# Refining a nanobody against a MobB domain-containing protein

The target is a molybdopterin-guanine dinucleotide biosynthesis protein B (MobB) domain-containing protein from Paenibacillaceae.

Target sequence: MPTSIIQIVGFKNTGKTTLTAALVKQLAEAGCRVGTVKHDGHDFDIDHPGTDTWQHREAGAHKIAITSPHRTAIMEQRPTPLNELLQQFREMDWVIVEGFKQERYPKIVLIRKEEDEALVMQLEQVVAVASWYPVSFDGLPVFTVEDSAGMAAWIREERGKGAFVLEEPT

Starting nanobody, numbered sequentially: QLQLVESGGGLVQAGGSLRLSCTASGSPVMMGWFRQGPGKEREFVAVIVWESGKTYYVDSVKGRFTISRDNAKNTLYLQMNSLKSEDTAVYYCAALAMRGRALVRYWGKGTRVTVSS

In silico complex, binder last:
């Protein structure tokens, strides 16, 4: 089966990371190979001051890799478009994308308060809603934010019907 | 395919009012208004959830604009009061409707609103 993609989007403090992690767990327990991509609108640090790779970066390295018998990390000192990042995940069964609201992949929208409902109108390819409170959108699947098992089962079922395919690059 | 027919745009002096309408040929899940001012990106203005009637507005129009609907006529309205020059834009009706299992957005052709000082 080709790689499948779904975005998890919403405003700050709507539970994007919690839902993403819960879906990763459900899918991995179901035997899927799962990748994740996260948008951070601010700078981030994954490395720690004083490590060898931190020192390489501070010295001016633009691309750094570290590998061990079990893990590899690659860090680049440039922004990378989502479509380019996703090409690194073609061997996965699933890629879960946290954020990147304006990108045009199938997405679950988290809503926590009534004004968040406007995101359904504003965003492209909304396929479901995960909500902190009871809400209905005629014909659109709605899950409570705690129902990660239900969401995971649903996206796997829809994948089996041909949904969520990560299209080949042009 | 859902079709949208807009009306109600025009020229108005600052402080004035206009009412936009948009008739849909189908069963929308949500309907709303977007606008595109000169040299700007299209921006969200207001939305109504069709079944429940819940509404939401961008901050810049709160208290001045009112979105509403008439379910029997399948018609969306935008009452725009206390208009300002920055409200000058082409206003687009938008509707979200299910087509099969996919949520599809439909756009109207737009109606021009010009607010003169």

All structures and binding effects here are predictions, not measurements, and may be mistaken.

## Mutant 1

Q: If the binder replacement E51->N is made, does binding suffer?

A: No, predicted binding improves. E51 only grazes target S136 and D138, whereas N51 hydrogen-bonds to both and rests against D138. A neutral amide probably suits this acidic loop better than another negative charge. This mutant becomes the parent sequence, the best design so far.

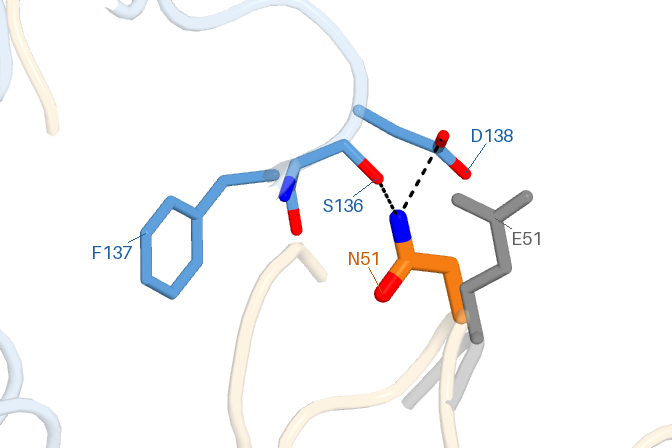
E51->N beside target S136, F137 and D138, with the old side chain gray, the new one orange and the target's residues blue. Here and below, any dashes link polar atoms that lie close in one sampled model; a bond that most other predictions lack is treated as absent in the text.

## Mutant 2

Q: What consequence do A102->L and R105->K have for binding?

A: Modelled binding becomes stronger. K105 keeps arginine's salt bridge to target E124, lies against M121 and trades a hydrogen bond to the Q122 backbone for one to L123. Binder position 102 loses its steady contact with target Q125. The contacts do not clearly explain the gain, and both replacements join the parent sequence.

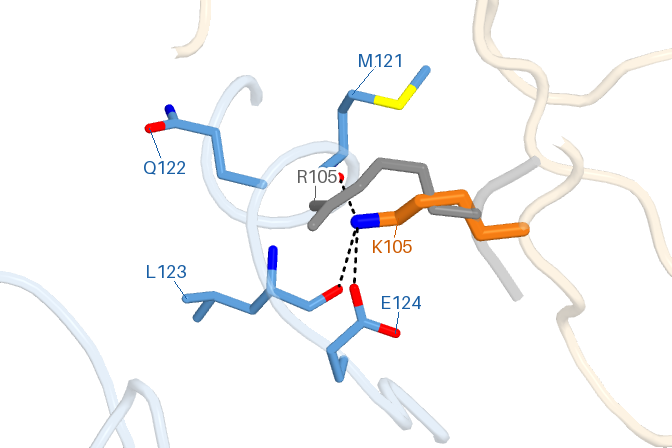
R105->K beside target M121 to E124.

## Mutant 3

Q: True or false: with L103->D, the nanobody no longer binds as well as the parent sequence.

A: True, it is predicted to bind far less well. Binder L103 leans on target L140, and the mutant cannot be placed reliably. Burying a charge against this nonpolar surface is probably costly.

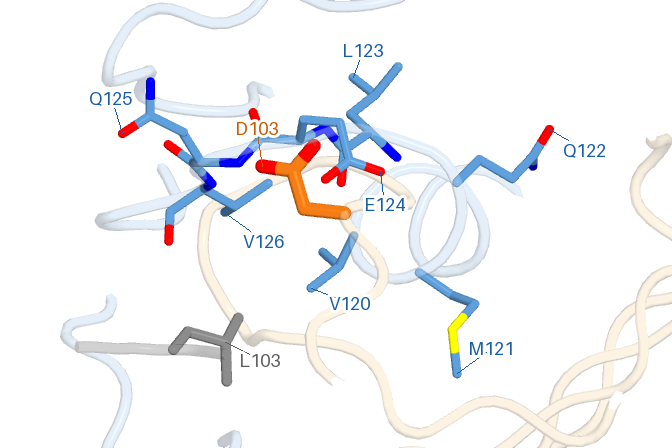
L103->D laid onto the parent's pose, beside target V120 to V126.

## Mutant 4

Q: Do N51->E and L96->I weaken binding?

A: Yes, predicted binding falls sharply. Binder position 51 hydrogen-bonds to target S136 instead of D138, while I96 touches target V120 and M121 as leucine does. Restoring the acid plausibly undoes the gain of mutant 1, though isoleucine's branching may also hurt.

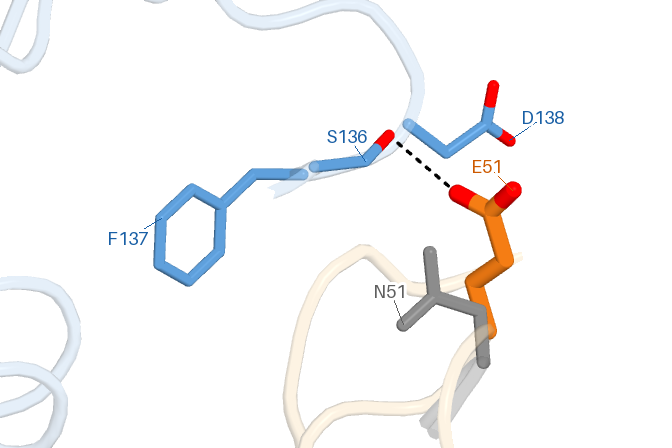
N51->E beside target S136, F137 and D138.

## Mutant 5

Q: If N51->Y is made, does binding suffer?

A: Yes, it is expected to suffer greatly. Binder N51 hydrogen-bonds to target D138, but with tyrosine no convincing complex emerges. The ring may be too bulky to sit beside this loop.

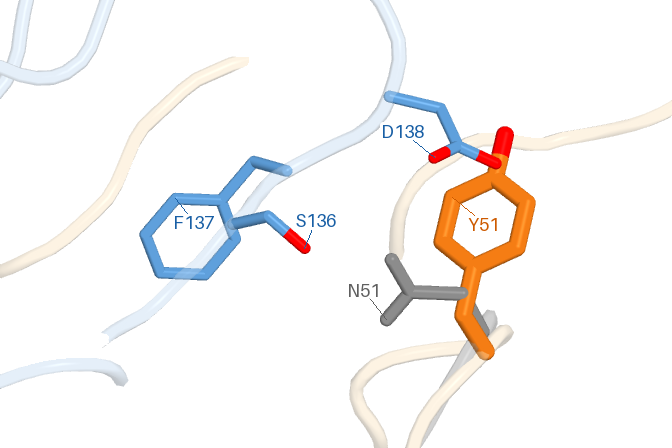
N51->Y laid onto the parent's pose, beside target S136, F137 and D138.

## Mutant 6

Q: What do N51->K and K105->F do to binding?

A: Computed binding becomes much weaker. The mutant's position on the target is uncertain. Phenylalanine cannot reproduce the salt bridge from binder K105 to target E124, and lysine may be too long to replace N51 beside target D138. Either could be responsible.

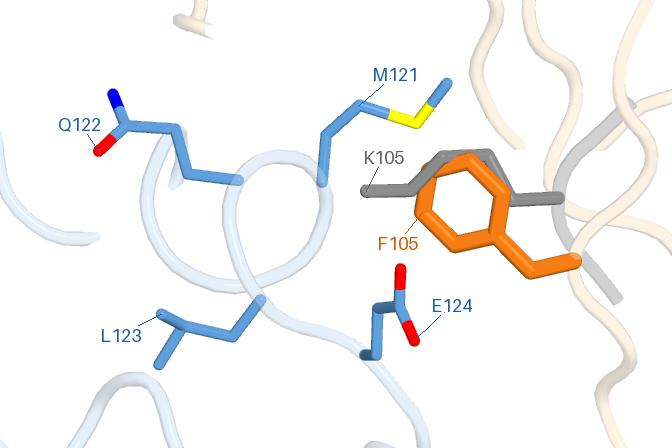
K105->F beside target M121 to E124.

## Mutant 7

Q: True or false: with L96->A and R101->Y, the nanobody binds less well than the parent sequence.

A: False; it is predicted to bind better. Binder R101 pairs with target E158 but sits near the like-charged K161. Y101 instead nestles against target P106, V127, A163 and F164 and hydrogen-bonds to the F164 backbone. A ring seems well suited to this nonpolar patch. Meanwhile, the smaller A96 gives up most of leucine's contact with target V120 and M121. Both replacements enter the parent sequence.

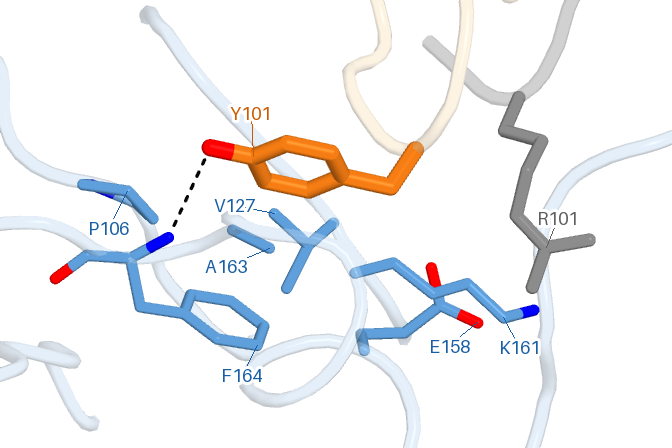
R101->Y among target P106, V127, E158, K161, A163 and F164.

## Mutant 8

Q: Do V29->H and M31->V weaken binding?

A: Yes, the predicted loss is large. Binder position 29 leaves target F137 for D138, hydrogen-bonding to its backbone, while position 31 only brushes target M121 either way. Losing the nonpolar contact may matter, but M31->V could also disturb the nanobody itself.

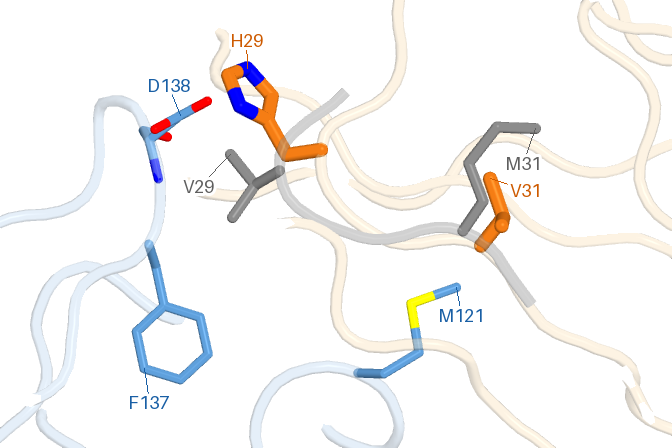
V29->H and M31->V with target M121, F137 and D138.

## Mutant 9

Q: If V29->S and K105->L are made, does binding suffer?

A: Yes, modelled binding suffers. S29 also exchanges target F137 for a hydrogen bond to the D138 backbone. L105 still touches target M121 but lacks lysine's salt bridge and hydrogen bonds. Both losses plausibly contribute.

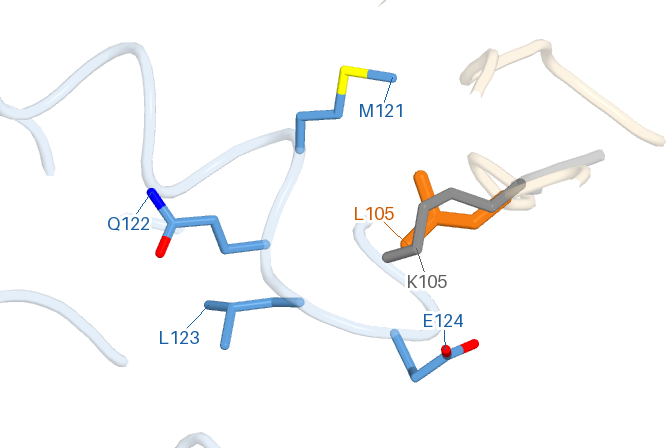
K105->L beside target M121 to E124.

## Mutant 10

Q: What consequence do G32->D and L102->D have for binding?

A: Predicted binding becomes far weaker. In the parent, G32 sits just within reach of target M121 and L102 rests on target Q125; the mutant has no dependable binding geometry. Aspartate may crowd position 32, and added acids may be unwelcome on an already acidic target face.

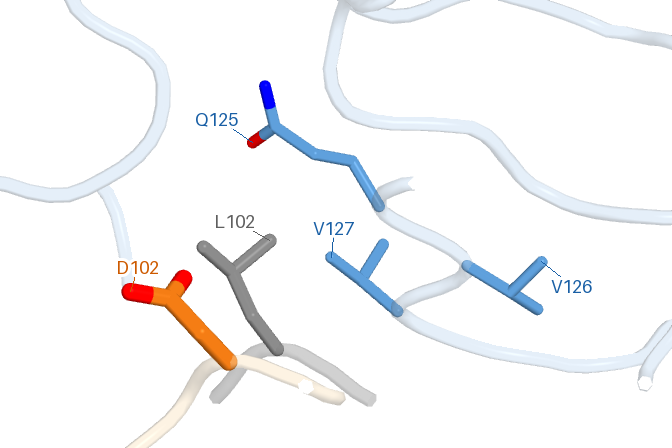
L102->D beside target Q125, V126 and V127.

## Mutant 11

Q: True or false: with Y101->R, binding falls below that of the parent sequence.

A: True, computed binding is weaker. Arginine regains the salt bridge to target E158 and still touches A163, but loses P106, V127 and F164. This reversal isolates tyrosine's benefit and suggests that covering the patch is worth more than pairing the charge.

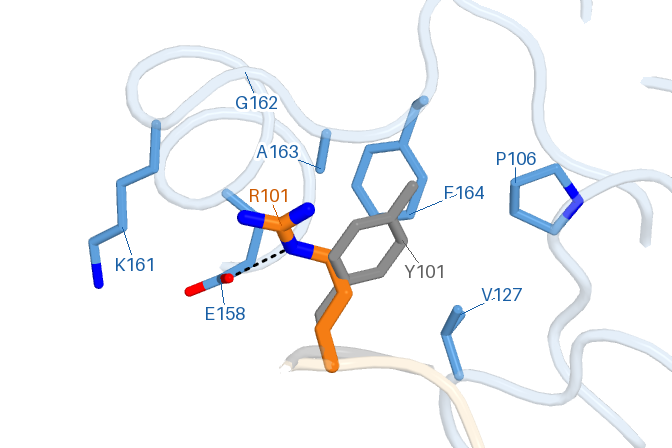
Y101->R among target P106, V127, E158 and K161 to F164.

## Mutant 12

Q: Do V47->I and M98->H weaken binding?

A: Yes, they are predicted to. I47 keeps valine's contacts with target A118 and M121. H98 stays on target G139 and L140 and adds a hydrogen bond to the D138 backbone. However, binder N51 loses its hold on target S136 and D138, which may outweigh the new bond.

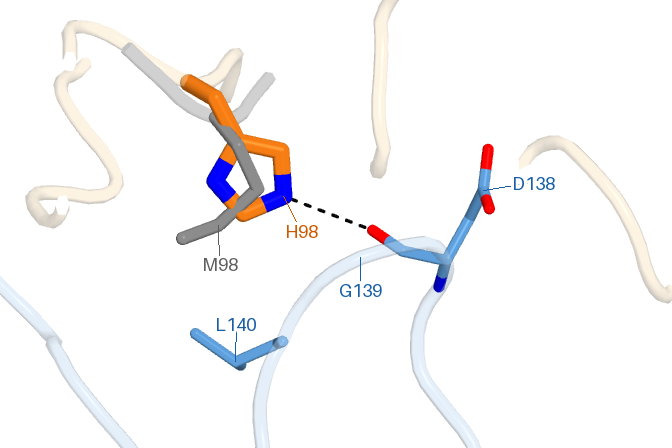
M98->H beside target D138, G139 and L140.

## Mutant 13

Q: If K105->R is made, does binding suffer?

A: No, it is expected to hold about steady. Both side chains form a salt bridge with target E124 and hydrogen-bond to the M121 backbone. The bond to target L123 disappears, so it seems dispensable. The parent sequence keeps K105.

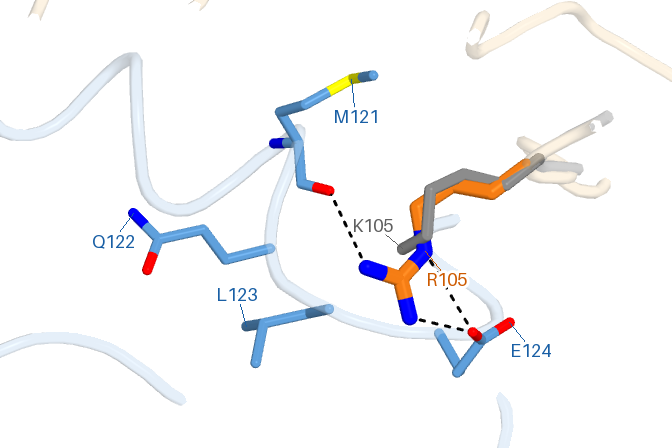
K105->R beside target M121 to E124.

## Mutant 14

Q: What effect do N51->H and L102->Y have on binding?

A: Modelled binding becomes weaker. H51 still touches target D138 but loses asparagine's hydrogen bonding to S136, and binder K54 loses its salt bridge to target E114. Y102 reaches target V127 as well as Q125, apparently without compensating.

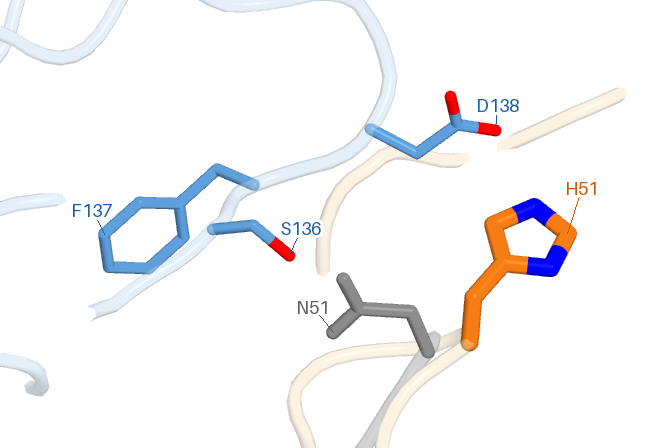
N51->H beside target S136, F137 and D138.

## Mutant 15

Q: True or false: with K54->H and L103->S, the nanobody no longer matches the parent sequence's binding.

A: True, it is predicted to bind less well. H54 hydrogen-bonds to target E117 but lacks lysine's salt bridges to E114 and E117. S103 keeps its backbone pairing with target V126 yet no longer reaches L140. Lost charge pairing and lost nonpolar contact may each play a part.

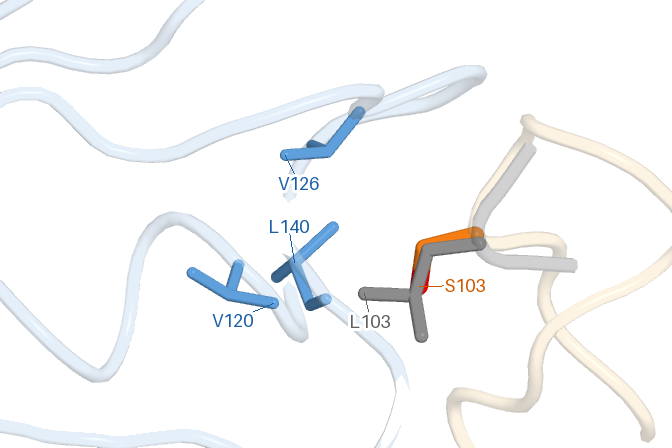
L103->S with target V120, V126 and L140.

## Mutant 16

Q: Does A95->T weaken binding?

A: No, predicted binding looks essentially unaffected. Either side chain merely skims target M121, so this position probably contributes little directly. The parent sequence keeps A95.

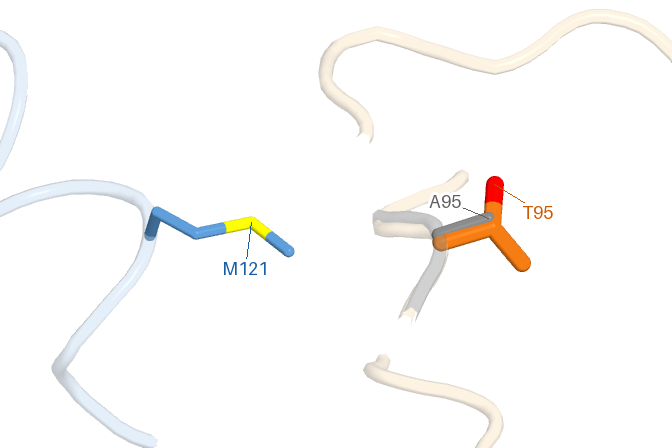
A95->T near target M121.

## Mutant 17

Q: If Y56->R and L103->I are made, does binding suffer?

A: Yes, computed binding suffers. Binder Y56 lies along the target helix at E114, E115, E117 and A118, hydrogen-bonding to E117 and the E114 backbone. R56 touches only target E115 and A118 and forms no salt bridge despite the nearby acids. I103 preserves leucine's contacts, so losing tyrosine is the likelier cause, though it is not tested alone.

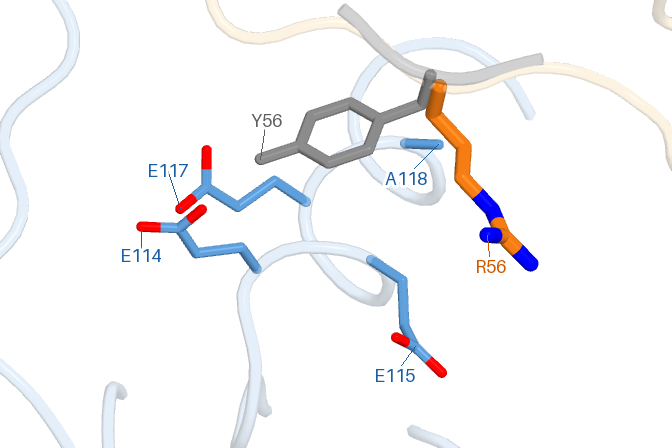
Y56->R beside target E114, E115, E117 and A118.

## What the target wants

The best design is mutant 7, which carries E51->N, L96->A, R101->Y, A102->L and R105->K. It is predicted to bind far better than the starting nanobody, and its interface is modelled with confidence.

Final sequence: QLQLVESGGGLVQAGGSLRLSCTASGSPVMMGWFRQGPGKEREFVAVIVWNSGKTYYVDSVKGRFTISRDNAKNTLYLQMNSLKSEDTAVYYCAAAAMRGYLLVKYWGKGTRVTVSS

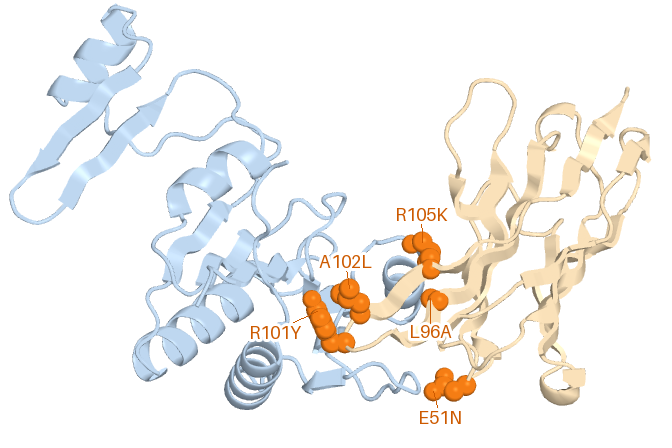
The final complex, with the target pale blue, the binder pale orange and side chains that differ from the start as orange spheres.

The predictions favor a nonpolar core. Binder M30, F34 and V47 surround target M121; binder V29, M30 and V49 cover target F137; and binder M98 and L103 meet target L140. Tyrosine at binder position 101 extends this coverage to the patch around target F164.

Around that core, they favor closely fitted polar groups: a small neutral amide at binder position 51 for target S136 and D138, and lysine or arginine at 105 for target E124. Binder K54 and Y56 appear to suit the acidic helix, although that evidence comes from paired replacements.

The predictions argue against an acid or a bulky ring at 51, an acid at 103, and arginine in place of Y101. More tentatively, they discourage adding acids at 32 and 102, removing the positive charge at 105, or trading the nonpolar contact of V29 for a hydrogen bond.